# Side-chain replacements in a nanobody against a cold-shock protein

Target, a cold-shock protein from Pseudomonadota: MSTGIVKWFNSTKGYGFIQPDDGSADVFLHISAVERAGMSNIGEGKKVSFDVERGRTGKTAAVNLTAL

Starting nanobody, numbered sequentially along the chain: QVQLVESGGGLVQAGGSLRLSCAVSGRTDNIYFYGWFRQAPGKEREFVAGIYDIGGRTYVADSAKGRFTISRDNAKNSVYLQMDSLKPEDTALYYCAAMDPNSGFFGDEPEDYNYWGQGTQVTVSS

Backbone model:
Amino acid sequence: MSTGIVKWFNSTKGYGFIQPDDGSADVFLHISAVERAGMSNIGEGKKVSFDVERGRTGKTAAVNLTAL
Amino acid sequence: QVQLVESGGGLVQAGGSLRLSCAVSGRTDNIYFYGWFRQAPGKEREFVAGIYDIGGRTYVADSAKGRFTISRDNAKNSVYLQMDSLKPEDTALYYCAAMDPNSGFFGDEPEDYNYWGQGTQVTVSS
């Protein structure tokens, strides 16, 4: 489990990024994770907890998102 | 309706370079990731490189790391694949593809993409 702050989110594009609290690289945030958390959008600066999932190419994304 | 048109393929000697272009048109307001794939004869289509629409973070497959660079020109609405140090095993039909929110998640498999170009052939001779 990681925590961070939403750096930005574009609901028209359906994605954004989270800036992790530990200073690691920004983590991709897909609109599907926001919808699964019960939200239709999420604002810049929102504190969140999340897990990091890694794809085969090394691309990472946030899952199990919770607004804090 | 998004249209993707690849160009820039051709015949090149091993060690040479090519730059592929993908002209993007249509309703692009919700496209968030572009990818290049390639398919050699008798093989499955495989991920080569990808780039986010906003922010421009890139990913390159291990087989192409250090040799291929993906970039985007927002003014020309185009995606590029610079291929350096080409090898005969890079010979393939190269496709440009795009993801929107109804697409897959990671973009490392062909089924993650909803929009595809027709492909441009790259042939690398020894």

All structures and changes in binding described here were predicted by computation, and none was measured.

1. The first mutant combined N30R/Y32H/Y59F in CDR1 and CDR2. The starting design had no reliable pose, so the old residues had no assignable contacts. The modelled interface improved, and this mutant became the baseline. Arg30 hydrogen-bonded to the backbone of target Thr12, His32 lay against target Tyr15 and Phe28, and Phe59 against target Lys59. These contacts plausibly anchored the nanobody, though this mutant alone could not separate their contributions.

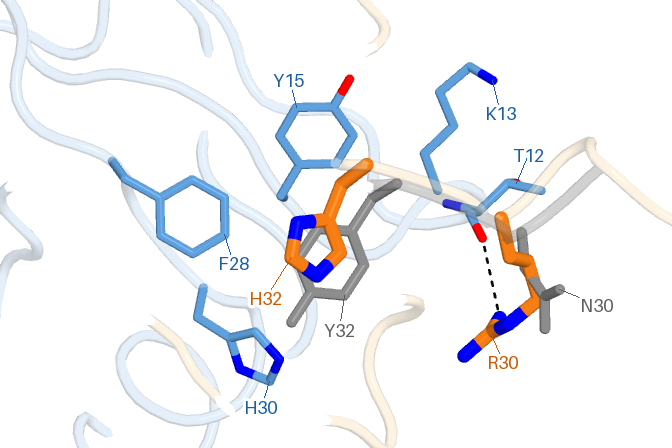
Y32H and N30R near target Thr12, Lys13, Tyr15 and Phe28, with old side chains in gray, new ones in orange and target residues in blue. Each close-up shows one of several predicted models, with close polar atoms joined by dashes; the description keeps to bonds found in a majority of the models.

2. P101N replaced a CDR3 proline that touched target Gly14 and made a backbone hydrogen bond to target His30. The ranking was essentially unchanged, and the baseline stayed. Asn101 kept both contacts and added target Lys13, while binder Phe105 reached target Phe28. A bond made through the backbone can survive a new side chain, which may explain the tolerance.

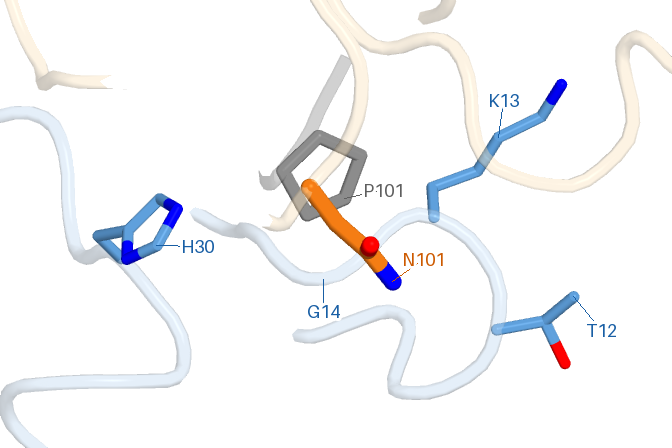
P101N beside target Lys13, Gly14 and His30.

3. Binder Tyr52, in CDR2, rested against target Phe17, Phe28 and Lys59. With Y52L, the design ranked lower and was set aside. No reliable pose remained. Leucine probably could not cover two phenylalanines and a lysine chain as a flat aromatic ring did.

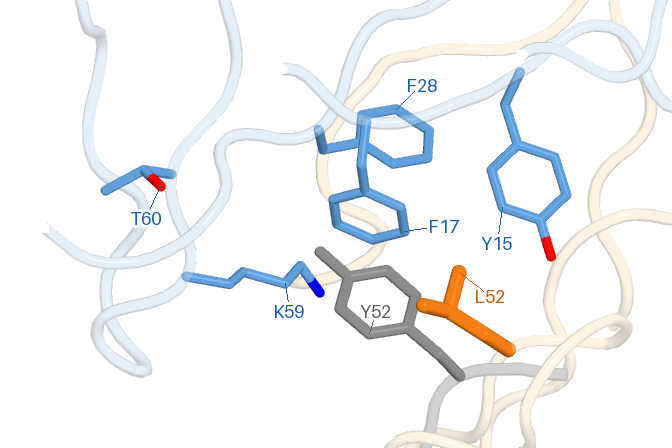
Y52L near target Phe17, Phe28 and Lys59.

4. H32V removed the CDR1 ring lying on target Tyr15 and Phe28. The modelled interface held about level, so His32 was retained. Valine touched the same two rings, and binder Asp108 gained a salt bridge to target Lys59. Compact packing seemed sufficient here, without aromatic stacking.

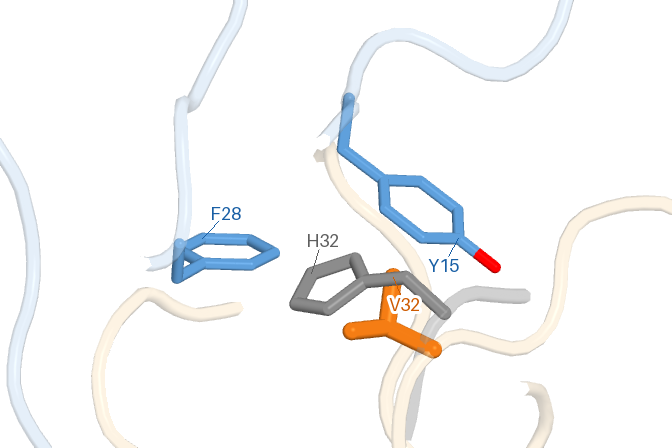
H32V against target Tyr15 and Phe28.

5. F59L/F105S/E109W altered three contacts: binder Phe59 with target Lys59, Phe105 with target His30 and Ala61, and the salt bridge from Glu109 to target Arg56. The modelled interface deteriorated, and the mutant was dropped. Its pose was unreliable. Losing two rings and a charge pair was a likely cause, but no single replacement could be blamed.

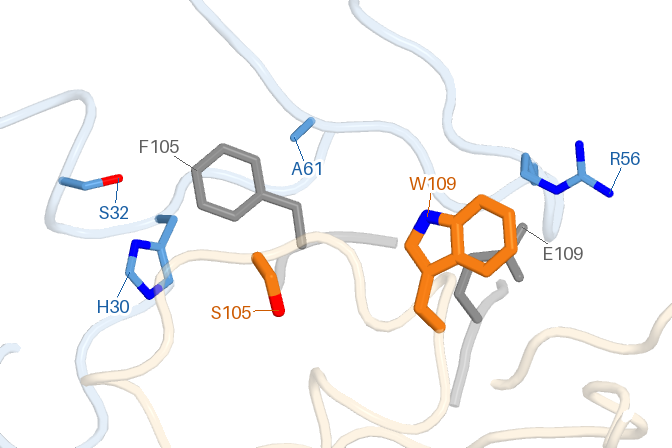
F105S and E109W near target His30, Arg56 and Ala61.

6. Next came R57K/F106Y/D108E. Binder Arg57 had hydrogen-bonded to the backbone of target Asp26, Phe106 had lain along target residues 53–55 and 59–61, and Asp108 had touched target Gly55 and hydrogen-bonded to Arg56 and Thr57. This mutant ranked lower and was not kept. It had no dependable pose. Even conservative replacements alter reach and hydrogen-bond geometry, and any of the three might have spoiled the fit.

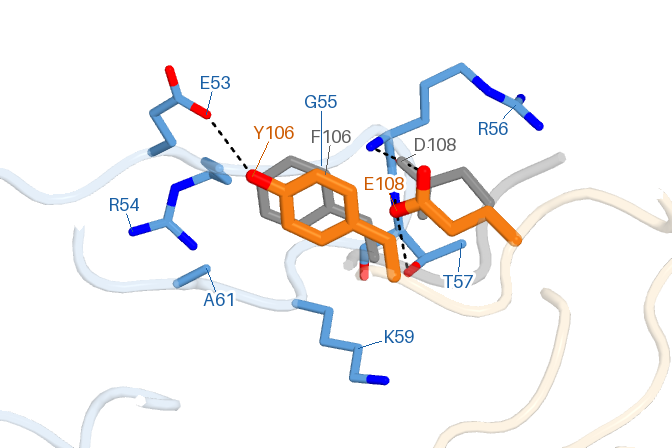
F106Y and D108E near target Glu53, Gly55, Arg56, Thr57 and Lys59.

7. S103G removed a CDR3 side chain with no consistent target contact. The modelled interface improved, making this the baseline. Gly103 made no consistent contact either. Binder Tyr52 gained a hydrogen bond to target Lys59 but left Phe28, binder Asp53 lost a salt bridge to target Lys13, and binder Ile54 lost a backbone hydrogen bond to target Tyr15. These shifts did not explain the gain; perhaps glycine let the loop bend more comfortably.

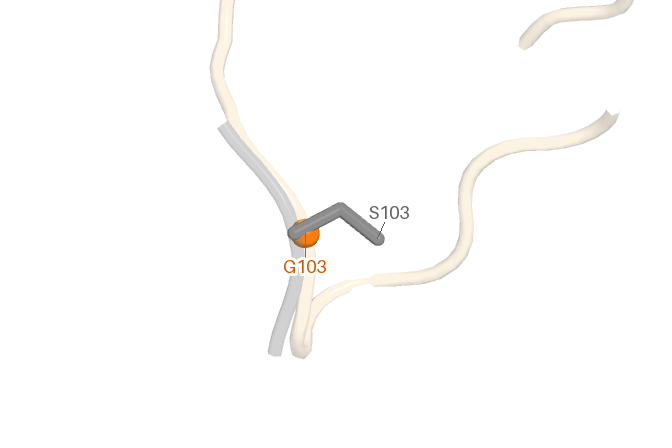
S103G, with no target residue close enough to be drawn.

8. Binder Phe59 lay against target Gly58 and Lys59 before the replacement F59D. The design ranked far lower, and phenylalanine stayed. No credible pose was found. Although aspartate can pair with lysine, this site apparently needed a broad nonpolar face against the glycine and the lysine's hydrocarbon chain.

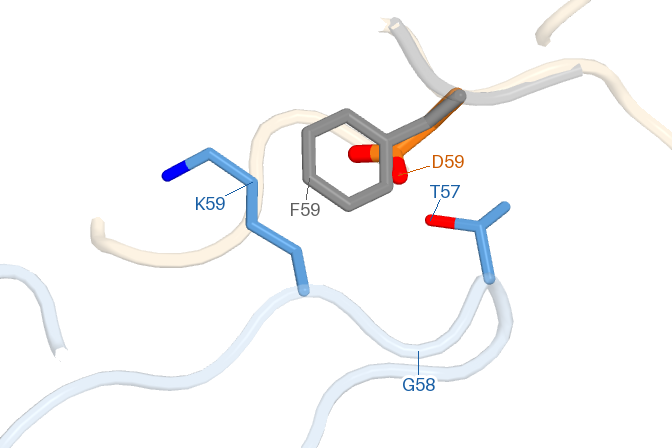
F59D, laid onto the earlier design's pose, near target Thr57, Gly58 and Lys59.

9. F105L replaced a CDR3 ring that contacted target His30 and Ala61, at a position whose backbone hydrogen-bonded to target Lys59. The mutant ranked higher and took over as the baseline. Leu105 preserved these contacts and added target Phe28, while binder Phe106 stopped touching Lys59. A smaller, branched hydrophobe may have fitted this spot more easily.

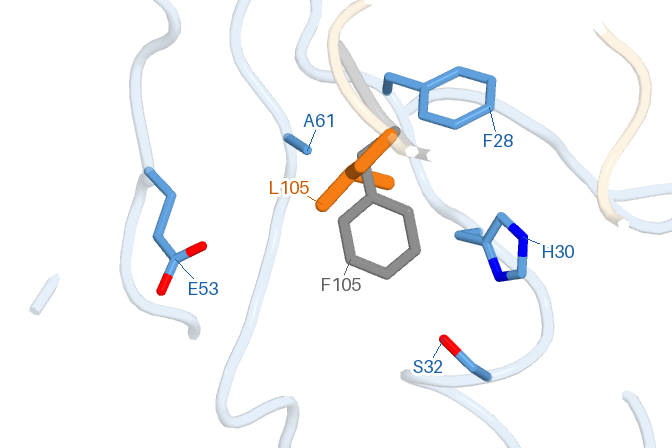
F105L among target Phe28, His30 and Ala61.

10. The neighbouring binder residue, Phe106, spread over target Glu53, Arg54, Gly55, Thr60 and Ala61. With F106I the modelled interface improved, and the replacement was carried forward. Ile106 packed only against Glu53 and Thr60 but made a backbone hydrogen bond to target Lys59. Binder Leu105 lost target Phe28, and binder Asp108 lost its bond to target Thr57. Isoleucine's preference for an extended backbone may have helped the loop pair with the target strand, outweighing the lost contacts.

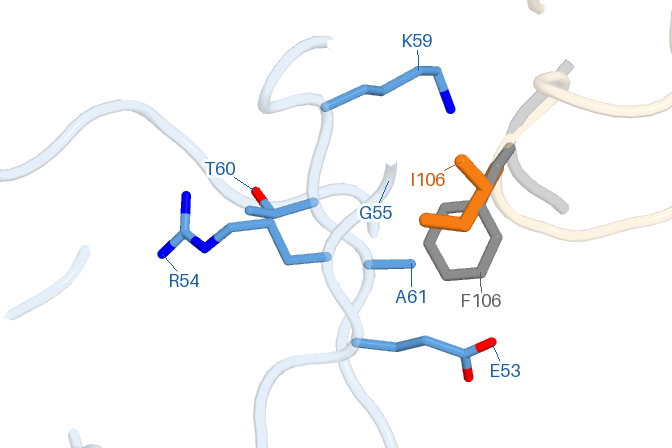
F106I beside target Glu53, Lys59 and Thr60.

11. H32S/I54L/I106Y touched all three CDRs. His32 had contacted target Tyr15 and Phe28, Ile54 target Trp8 and Lys13, and Ile106 target Glu53, Thr60 and Lys59. The modelled interface deteriorated sharply, leaving the baseline in place. Ser32 kept both partners, but Leu54 lost Lys13. Tyr106 packed more widely and hydrogen-bonded to Glu53, yet its backbone bond moved from Lys59 to target Thr57, whose backbone binder Asp108 also engaged. CDR3 may have slipped out of position, though the three effects could not be separated.

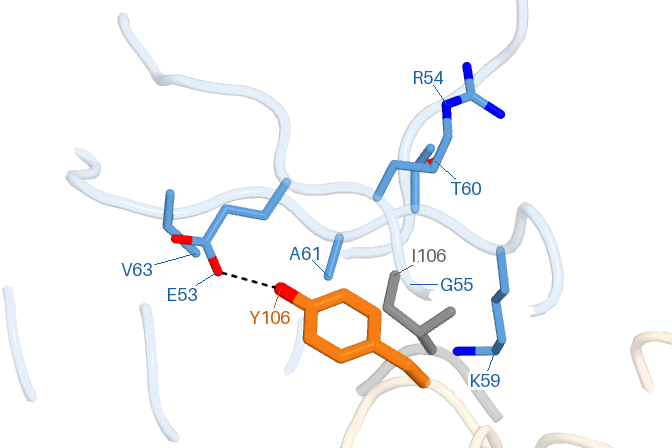
I106Y near target Glu53, Gly55, Lys59, Thr60 and Ala61.

12. F33Y/Y52W/L105Y enlarged three binder residues. Phe33 had touched target Lys59, Tyr52 target Phe17, Phe28 and Lys59, and Leu105 target His30, with a backbone bond to Lys59. The mutant ranked far lower and was discarded. All those contacts persisted, and Tyr105 added target Phe28, Ala61, Val63 and a hydrogen bond to Glu53. However, binder Arg30 lost its bond to the backbone of target Lys13. The combined bulk may have shifted the nanobody.

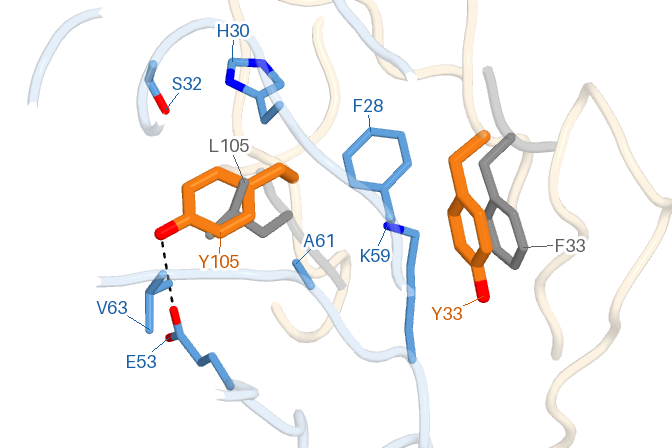
L105Y and F33Y near target Phe28, His30, Glu53, Lys59 and Val63.

13. L105Y was then tested alone, replacing the leucine against target His30. The modelled interface deteriorated, so Leu105 remained. Tyrosine kept His30 and the backbone bond to target Lys59, reached target Phe28 and Ala61, and hydrogen-bonded to target Glu53, but binder Pro101 stopped packing against His30. Crowding would fit the order of leucine, then phenylalanine or tyrosine. The milder decline suggested that F33Y, Y52W or both had added to the cost in mutant 12.

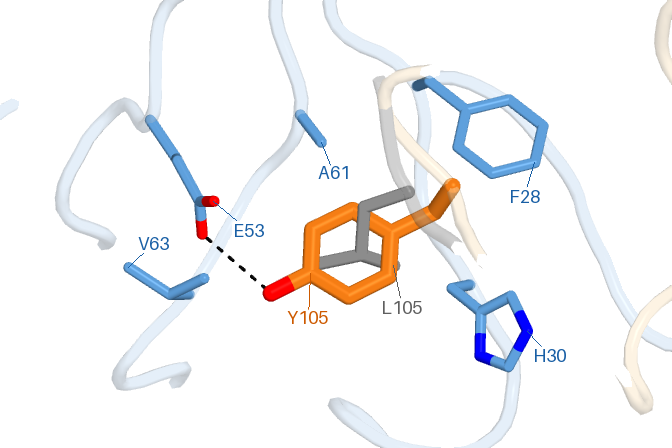
L105Y among target Phe28, His30, Glu53 and Ala61.

14. Binder Ile31, in CDR1, only grazed target Tyr15. I31F ranked far lower and was not adopted. The pose became unreliable, which so slight a contact could not explain. The larger ring may have disturbed the loop carrying binder Arg30 and His32.

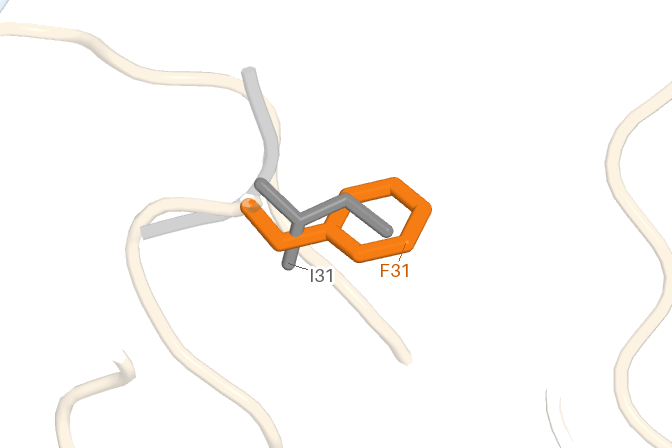
I31F, laid onto the earlier design's pose, with no target residue close enough to be drawn.

15. R30S shortened the CDR1 arginine that hydrogen-bonded to the backbone of target Thr12 and Lys13 and lay along Lys13. The design ranked lower, and arginine was kept. Ser30 merely brushed those residues and target Tyr15. It probably lacked the reach and multiple hydrogen-bond donors needed to hold this loop.

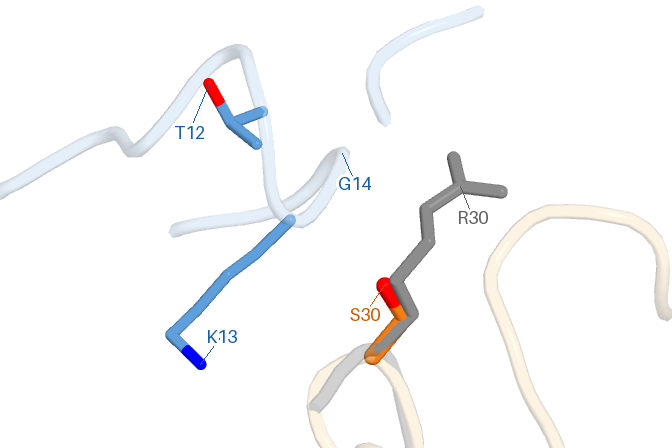
R30S near target Thr12, Lys13 and Gly14.

16. H32Y restored the original residue where histidine touched target Tyr15 and Phe28. The modelled interface deteriorated markedly, and the baseline stood. Tyr32 kept both partners and added target His30, but binder Arg30 lost its bond to the backbone of target Lys13. Since valine had been tolerated, excess size seemed the likely problem, suggesting that Y32H had contributed to the first mutant's gain.

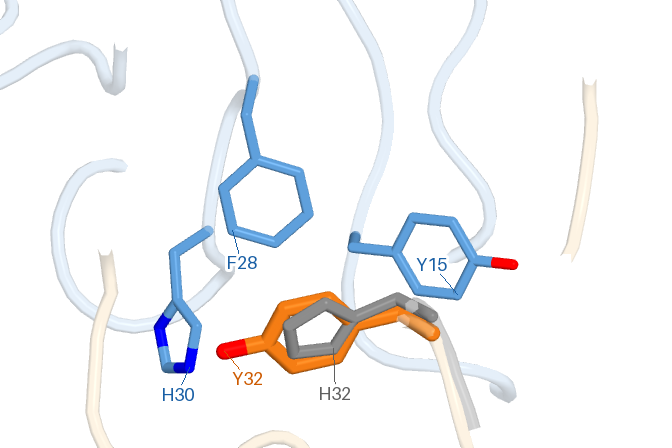
H32Y against target Tyr15, Phe28 and His30.

The best design was mutant 10, carrying N30R/Y32H/Y59F/S103G/F105L/F106I. It ranked far higher than the start and had a confidently predicted interface.

Its sequence: QVQLVESGGGLVQAGGSLRLSCAVSGRTDRIHFYGWFRQAPGKEREFVAGIYDIGGRTFVADSAKGRFTISRDNAKNSVYLQMDSLKPEDTALYYCAAMDPNGGLIGDEPEDYNYWGQGTQVTVSS

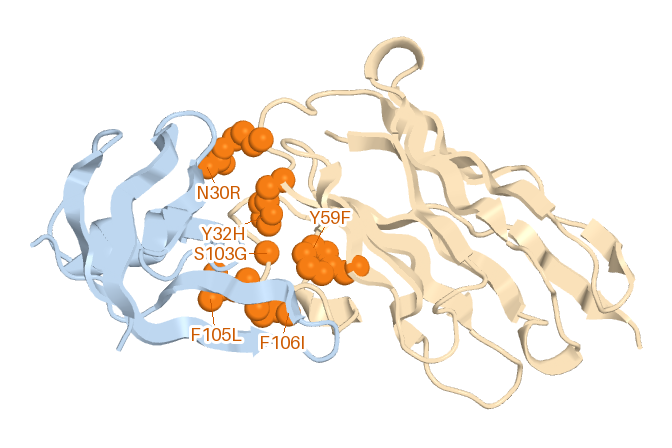
The final complex, with the target in pale blue, the binder in pale orange and side chains that differ from the start as orange spheres.

Against this target, the predictions favored covering the exposed aromatic residues with closely fitting side chains: compact histidine or valine at binder position 32 for target Tyr15 and Phe28, and tyrosine at 52 for target Phe17 and Phe28. Binder Phe33, Tyr52 and Phe59 surrounded target Lys59, while Arg30 supplied the reach to bond with the Thr12–Lys13 backbone. In CDR3, the predictions favored glycine at 103 and branched aliphatic residues at 105 and 106, whose backbones bonded to target Lys59. Binder Ile54 against target Trp8, and Asp108 and Glu109 at target Arg56, also belonged to the interface but were never varied alone.

The predictions disfavored large rings at binder positions 31, 32 and 105, leucine at 52, aspartate at 59 and serine at 30. Extra contacts from a bulkier residue repeatedly came with the loss of an existing one, and with a lower rank.